User: The target is a cupin type-2 domain-containing protein from Pseudomonadota.

Target sequence: MEPITLPPNGNAPVIRETEESVAPRGVHLYLHHFSGKLVNAPIQSSRFTIDPDCATDEDRHAVNEIWFISGGDLDVFYDGTWHAVKNGDSLYFAPWRPHLARNTGTAQVQVFSVWWA

Starting minibinder: SIFDEIEEAVKGMTEKQLKILKKILEIEIYRLQKLLEKVQKSGISDEEREEELEEAISILEKVRRMVRAELN

The two are predicted to dock like this:
Amino acid sequence: MEPITLPPNGNAPVIRETEESVAPRGVHLYLHHFSGKLVNAPIQSSRFTIDPDCATDEDRHAVNEIWFISGGDLDVFYDGTWHAVKNGDSLYFAPWRPHLARNTGTAQVQVFSVWWA
Amino acid sequence: SIFDEIEEAVKGMTEKQLKILKKILEIEIYRLQKLLEKVQKSGISDEEREEELEEAISILEKVRRMVRAELN
Repeated sequence: MEPITLPPNGNAPVIRETEESVAPRGVHLYLHHFSGKLVNAPIQSSRFTIDPDCATDEDRHAVNEIWFISGGDLDVFYDGTWHAVKNGDSLYFAPWRPHLARNTGTAQVQVFSVWWA
Repeated sequence: SIFDEIEEAVKGMTEKQLKILKKILEIEIYRLQKLLEKVQKSGISDEEREEELEEAISILEKVRRMVRAELN
């Protein structure tokens, strides 16, 4: 998997996305590739969607992570507790705190994710 | 709390991290604005979808303002 890079000259509108082929059922992960001289940027991003009645795997990692939610609501497990999360919410996950999301609604939900060390 | 810590996290970022986060937010805002345009031009009224996209854009813009404030 290639690291995320920004477009040449740092222009904001262009990210090349590739869909990750190994993902939980109903979760569609799009890895971001920024091009040019910003290889090894100190922040990375991705986008994923969760179909109705589907959930991510539980994850934990060394990085800080922010999620931006759109398209519907989610139930999010964070560090031992479930949270009701609404369309348009943003969430912060501290390093090594377990988290996962499930979509108990009727519409596909998008998560835009940014993460850094 | 999971919802309240974003501003604190942003304040803890380095200038280099903030500059890149700003670009990432701008890219996602642009993508959502283009999706909103597509919905609006589709000829099919979908007020709920438009509102969802507007709310998603609004929260990204709020975080971008936090980032801009830290860079000043």

Reply: All structures and binding effects here are computed rather than measured.

User: Should I worry about changing the binder's E to A at position 28 and E to P at position 52?

Reply: Yes, binding is predicted to worsen greatly, with no reliable pose. In the starting design, binder E28 hydrogen-bonds to target Q110 and touches F112, while binder E52 rests against target G71 and N87. Alanine cannot make that side-chain bond, and proline may distort helix 3. The start remains the baseline.

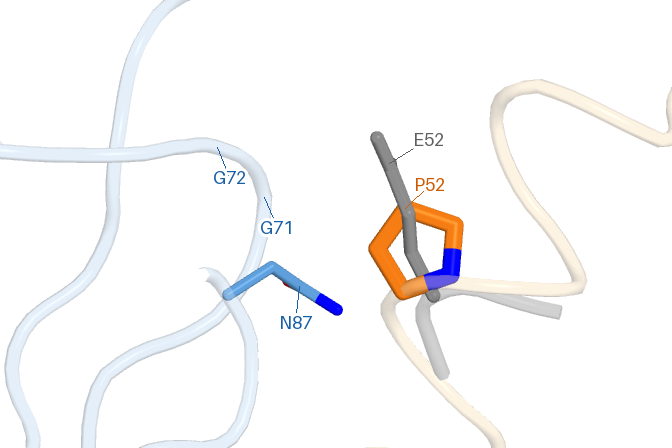
E to P at position 52 is overlaid on the earlier pose near target G71, G72 and N87, with the old side chain gray, the new orange and target residues blue. Each close-up shows one of several predicted models, with close polar atoms joined by dashes; the text goes by what most predictions agree on, which may be fewer bonds.

User: How do Q to Y at position 17, I to V at position 27 and Y to A at position 30 alter recognition?

Reply: Predicted recognition improves, making this the baseline. On helix 2, Y17 keeps glutamine's contacts with target P42 and I43, trading a hydrogen bond to the A117 backbone for packing against W116. Binder V27 loses target I15, and position 30 has no steady contact either way. The pose shifts, costing binder I6, M13 and L21 some packing. Aromatic contact may explain the gain, but no change is isolated.

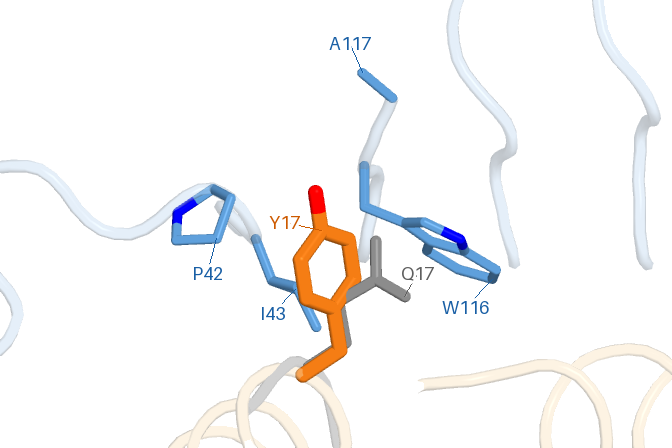
Q to Y at position 17 is shown with target P42, I43, W116 and A117.

User: Does binding go down after Y to E at position 17 and E to A at position 28?

Reply: Yes, it is predicted to go down, so the baseline stays. The pose shifts, position 17 loses target P42, I43 and W116, and position 28 loses Q110 and F112. Glutamate probably suits the nonpolar patch poorly, and alanine may be too short to reach its partners.

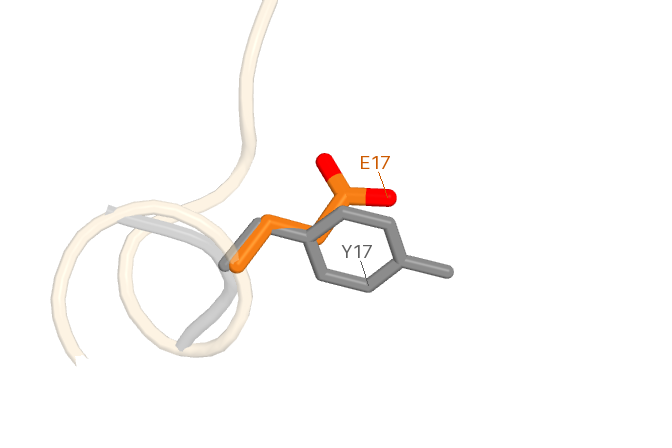
Y to E at position 17 is shown with the old binder overlaid on the new pose.

User: Briefly, what follows from A to F at position 9, R to Y at position 31 and E to H at position 55?

Reply: A steep predicted decline, without a dependable pose. The baseline's small A9, on helix 1, sits against target Y92 and W116, where phenylalanine may not fit. The other changes put hydrogen bonds at risk, from binder R31 to target Q110 and from binder E55 to target N87.

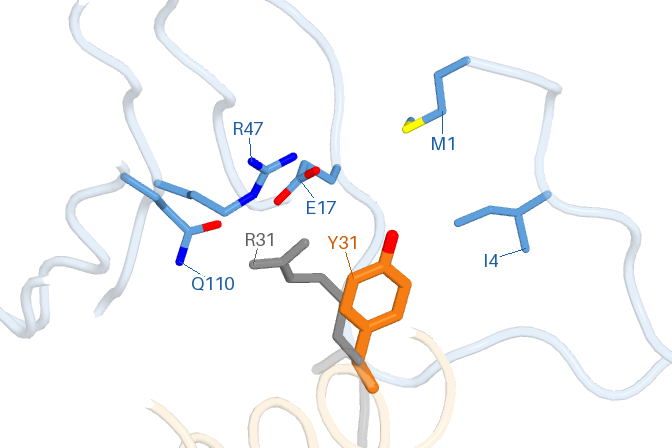
R to Y at position 31 is overlaid on the earlier pose near target R47 and Q110.

User: Does affinity improve with E to R at position 5, K to R at position 23 and I to F at position 59?

Reply: No, predicted affinity drops sharply, and the binder's placement becomes uncertain. In the baseline, binder E5 grazes target Y92, binder K23 has no steady partner, and binder I59 lies against target G88. A rigid ring might crowd that glycine's strand.

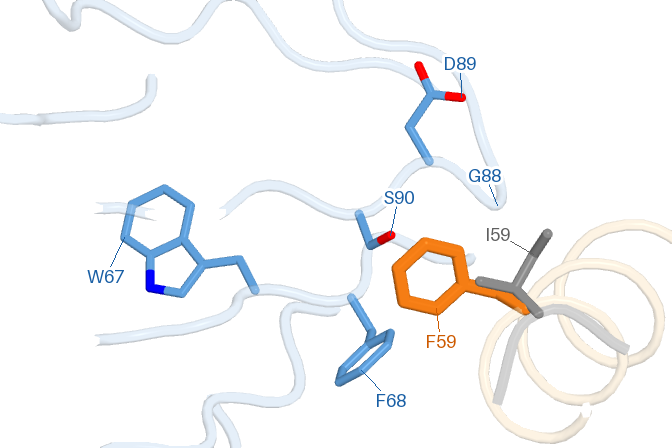
I to F at position 59 is overlaid on the earlier pose near target F68, G88 and D89.

User: Is there cause for concern with I to Y at position 20, K to V at position 23 and E to W at position 28?

Reply: Yes, binding is expected to be much worse, and no clear pose emerges. Binder I20 normally meets target P42, and binder E28 meets target Q110 and F112, while position 23 lacks a lasting contact. Two bulky aromatics may keep helix 2 from settling.

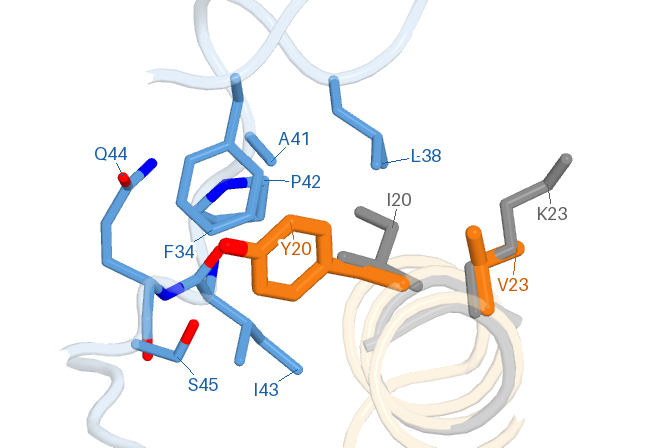
I to Y at position 20 and K to V at position 23 are overlaid on the earlier pose near target L38, P42 and I43.

User: What happens to recognition with E to S at position 52 and V to M at position 63?

Reply: Modelled recognition worsens greatly, leaving no trustworthy pose. Both sit on helix 3, E52 against target G71 and N87, and V63 against target F68. Serine may offer too little surface, or methionine may need too much room.

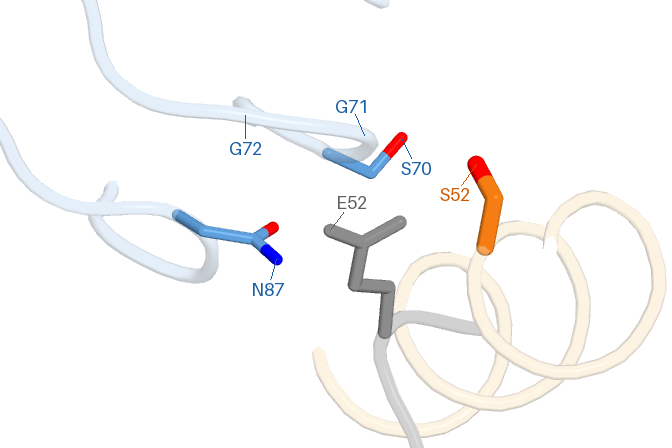
E to S at position 52 is shown with target S70, G71, G72 and N87.

User: After K to D at position 16 and E to M at position 28, does binding fall?

Reply: Yes, predicted binding falls a long way, and the binder cannot be placed reliably. Aspartate shortens the side chain lying against target P42 and reverses its charge. Methionine could plausibly touch target F112, but is a poor substitute in the hydrogen bond to Q110.

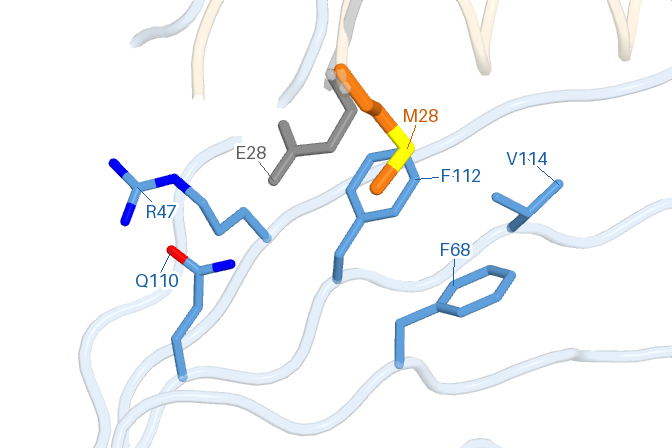
E to M at position 28 is overlaid on the earlier pose near target R47, Q110 and F112.

User: Sum up the effect of K to E at position 16, Y to E at position 17 and E to A at position 28.

Reply: A large predicted decline, with no convincing pose. The latter two changes did less harm as a pair, so the change at position 16 adds damage in this setting. Losing lysine's contact with target P42, or placing two acids side by side, could explain it.

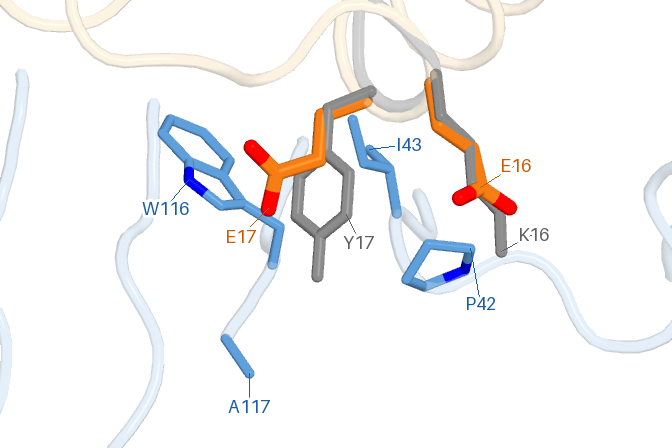
K to E at position 16 and Y to E at position 17 are overlaid on the earlier pose near target P42, I43 and W116.

User: Do E to I at position 5 and K to L at position 16 raise affinity?

Reply: No, computed affinity drops steeply, and the pose is unresolved. Binder E5 only brushes target Y92 in the baseline, and binder K16 leans on target P42. These modest contacts do not explain so large a loss.

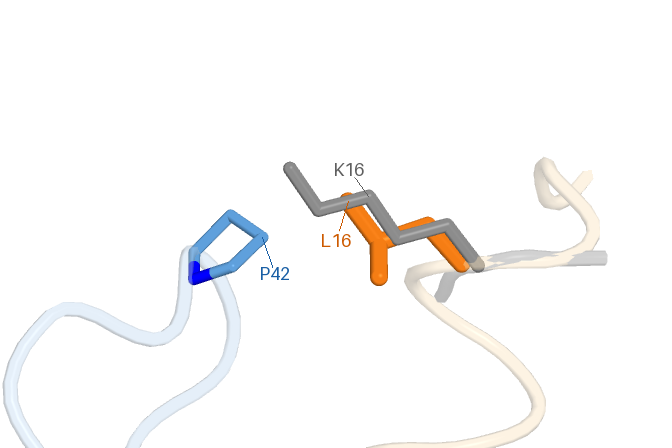
K to L at position 16 is overlaid on the earlier pose beside target P42.

User: Should I worry about V to I at position 27 and I to A at position 59?

Reply: No, binding is predicted to improve greatly, and this becomes the baseline. Binder I27 regains target I15, while position 59 goes from packing against target G88 to skimming G88 and F68. The pose shifts, and binder I6 picks up target L91 and Y92. More reach on helix 2 and less bulk on helix 3 may seat the binder better, though their effects cannot be separated.

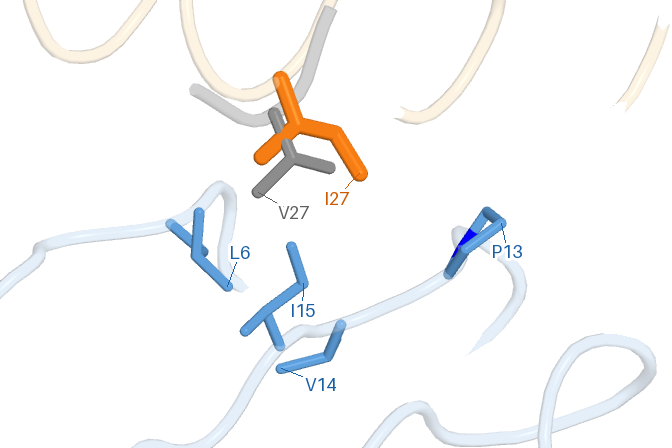
V to I at position 27 is shown with target L6, P13, V14 and I15.

User: How does recognition respond to E to Y at position 28 and A to L at position 59?

Reply: It is predicted to worsen severely, with no credible pose. In this baseline, binder E28 touches target F112 without the Q110 hydrogen bond, and binder A59 just reaches target F68 and G88. Both replacements add bulk where space may be limited.

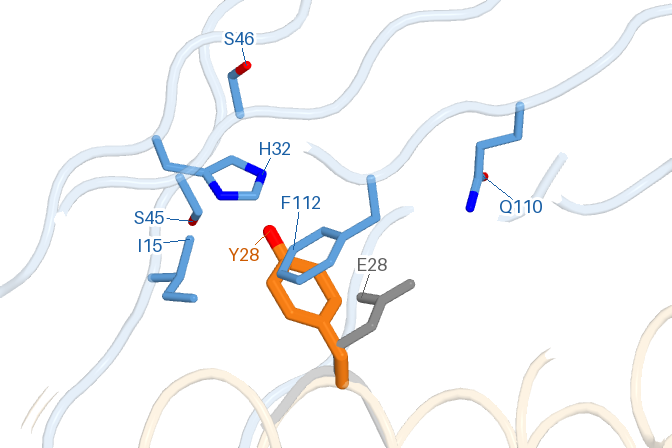
E to Y at position 28 is overlaid on the earlier pose near target S45, Q110 and F112.

User: Does binding decrease with I to V at position 24 and E to W at position 52?

Reply: Yes, modelled binding decreases. Binder V24 keeps target F34 and F112 but loses I43. Binder W52 retains glutamate's contacts and adds target I4 and A107, while binder L35 gains target P7. The extra contacts may not repay thinner packing in the middle of helix 2.

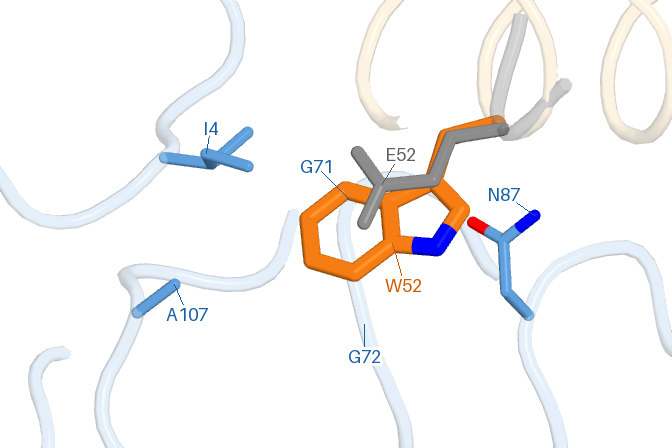
E to W at position 52 is shown with target I4, G71, G72, N87 and A107.

User: What comes of I to K at position 20 and E to D at position 28?

Reply: A major predicted decline. The binder adopts another pose, with position 20 losing target L38, A41, P42 and I43, and position 28 losing F112. Burying lysine in that nonpolar loop is probably costly, and aspartate keeps glutamate's charge but not its reach.

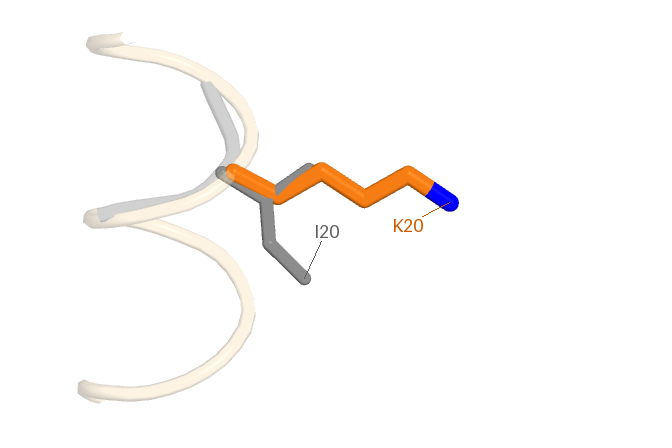
I to K at position 20 is shown with the old binder overlaid on the new pose.

User: Is affinity better with I to H at position 2, I to M at position 20 and E to R at position 28?

Reply: No, expected affinity is far lower. The pose differs, and none of the new residues holds a steady contact. Baseline I2 nestles against target Y78, H83 and L91 and forms a backbone hydrogen bond with Y92. Histidine may be too polar there, although losing the helix 2 contacts could matter as much.

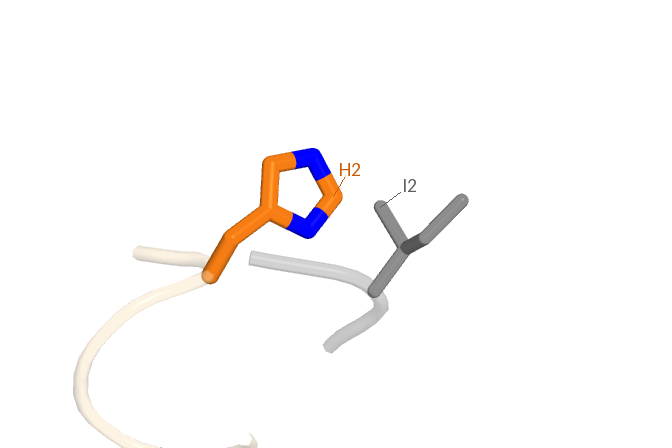
I to H at position 2 is shown with the old binder overlaid on the new pose.

User: Should I be concerned about I to V at position 27 and E to A at position 28?

Reply: Yes, binding is predicted to weaken greatly. The binder sits differently, and these positions lose target I15 and F112, respectively. Shortening both neighbours may remove too much support from helix 2, though an earlier baseline accommodates the valine.

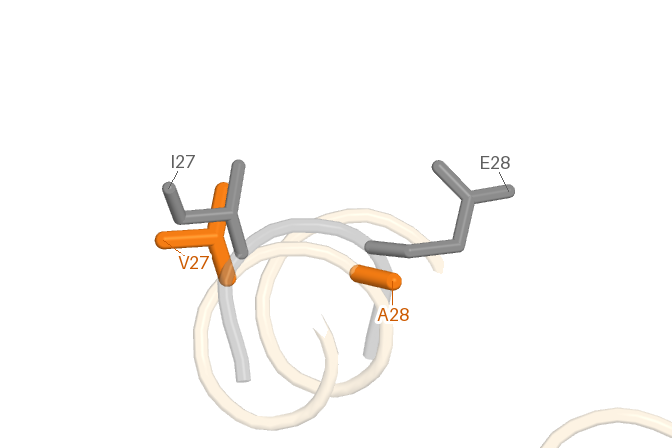
I to V at position 27 and E to A at position 28 are shown with the old binder overlaid on the new pose.

User: How do E to A at position 28 and E to K at position 55 affect recognition?

Reply: Predicted recognition is much poorer. In a different pose, position 28 loses target F112 and position 55 loses its hydrogen bond to target N87. Loosening helices 2 and 3 together may be responsible.

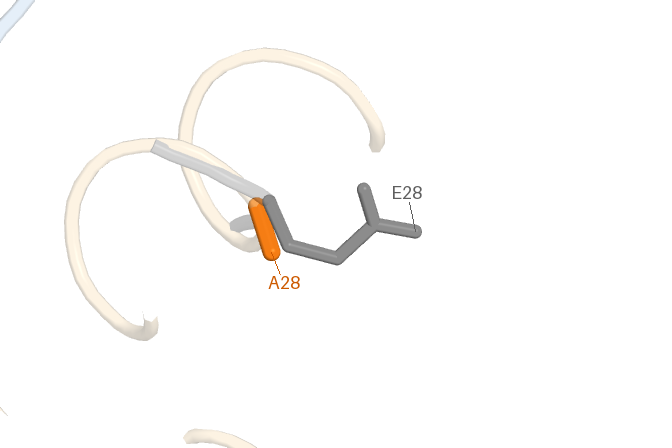
E to A at position 28 is shown with the old binder overlaid on the new pose.

User: Does binding go down after Y to F at position 17 and L to N at position 25?

Reply: Yes, computed binding goes down sharply. The binder is repositioned, with position 17 off target P42, I43 and W116, and position 25 off F68. Polar asparagine seems a poor partner for that phenyl ring, but removing tyrosine's hydroxyl may also contribute.

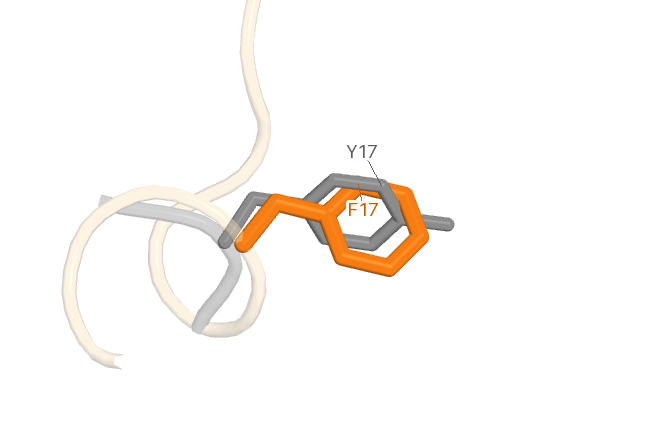
Y to F at position 17 is shown with the old binder overlaid on the new pose.

User: Which design ranks highest overall?

Reply: The current baseline, which has a confident modelled interface and is predicted to bind far better than the start. It carries Q to Y at position 17, Y to A at position 30 and I to A at position 59.

Final sequence: SIFDEIEEAVKGMTEKYLKILKKILEIEIARLQKLLEKVQKSGISDEEREEELEEAISALEKVRRMVRAELN

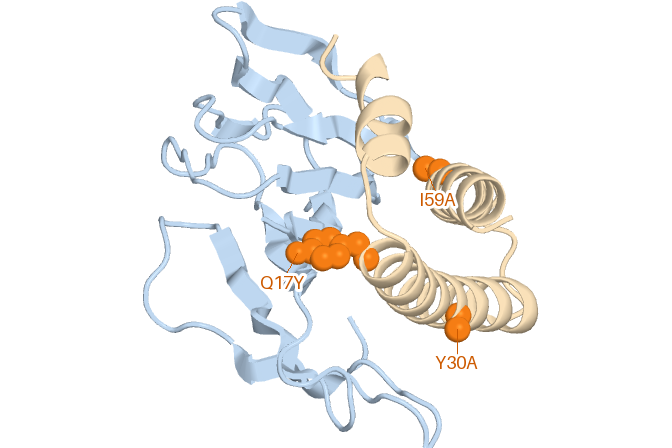
The whole complex shows the target in pale blue and the binder in pale orange, with side chains that differ from the start as orange spheres.

User: What does this target want from a binder?

Reply: The predictions favor a largely nonpolar interface, though the changes come in groups, so individual preferences are inferences. On helix 2, they favor tyrosine at 17 against target P42, I43 and W116, and branched hydrophobic residues at 20, 24, 25 and 27, facing target P42, F34, F68 and I15, respectively. Binder K16 and E28 look worth keeping, since every variant replacing either fares worse.

Near the binder's N terminus, hydrophobic I2, F3 and I6 and small A9 cover the target around L91 and Y92. On helix 3, binder L60 and V63 meet target F68, binder E52 and E55 engage target N87, and a small residue appears to suit position 59.

The predictions argue against charge at 17 or 20, a polar residue at 25, proline within helix 3, and extra bulk at 9, 28 or 59.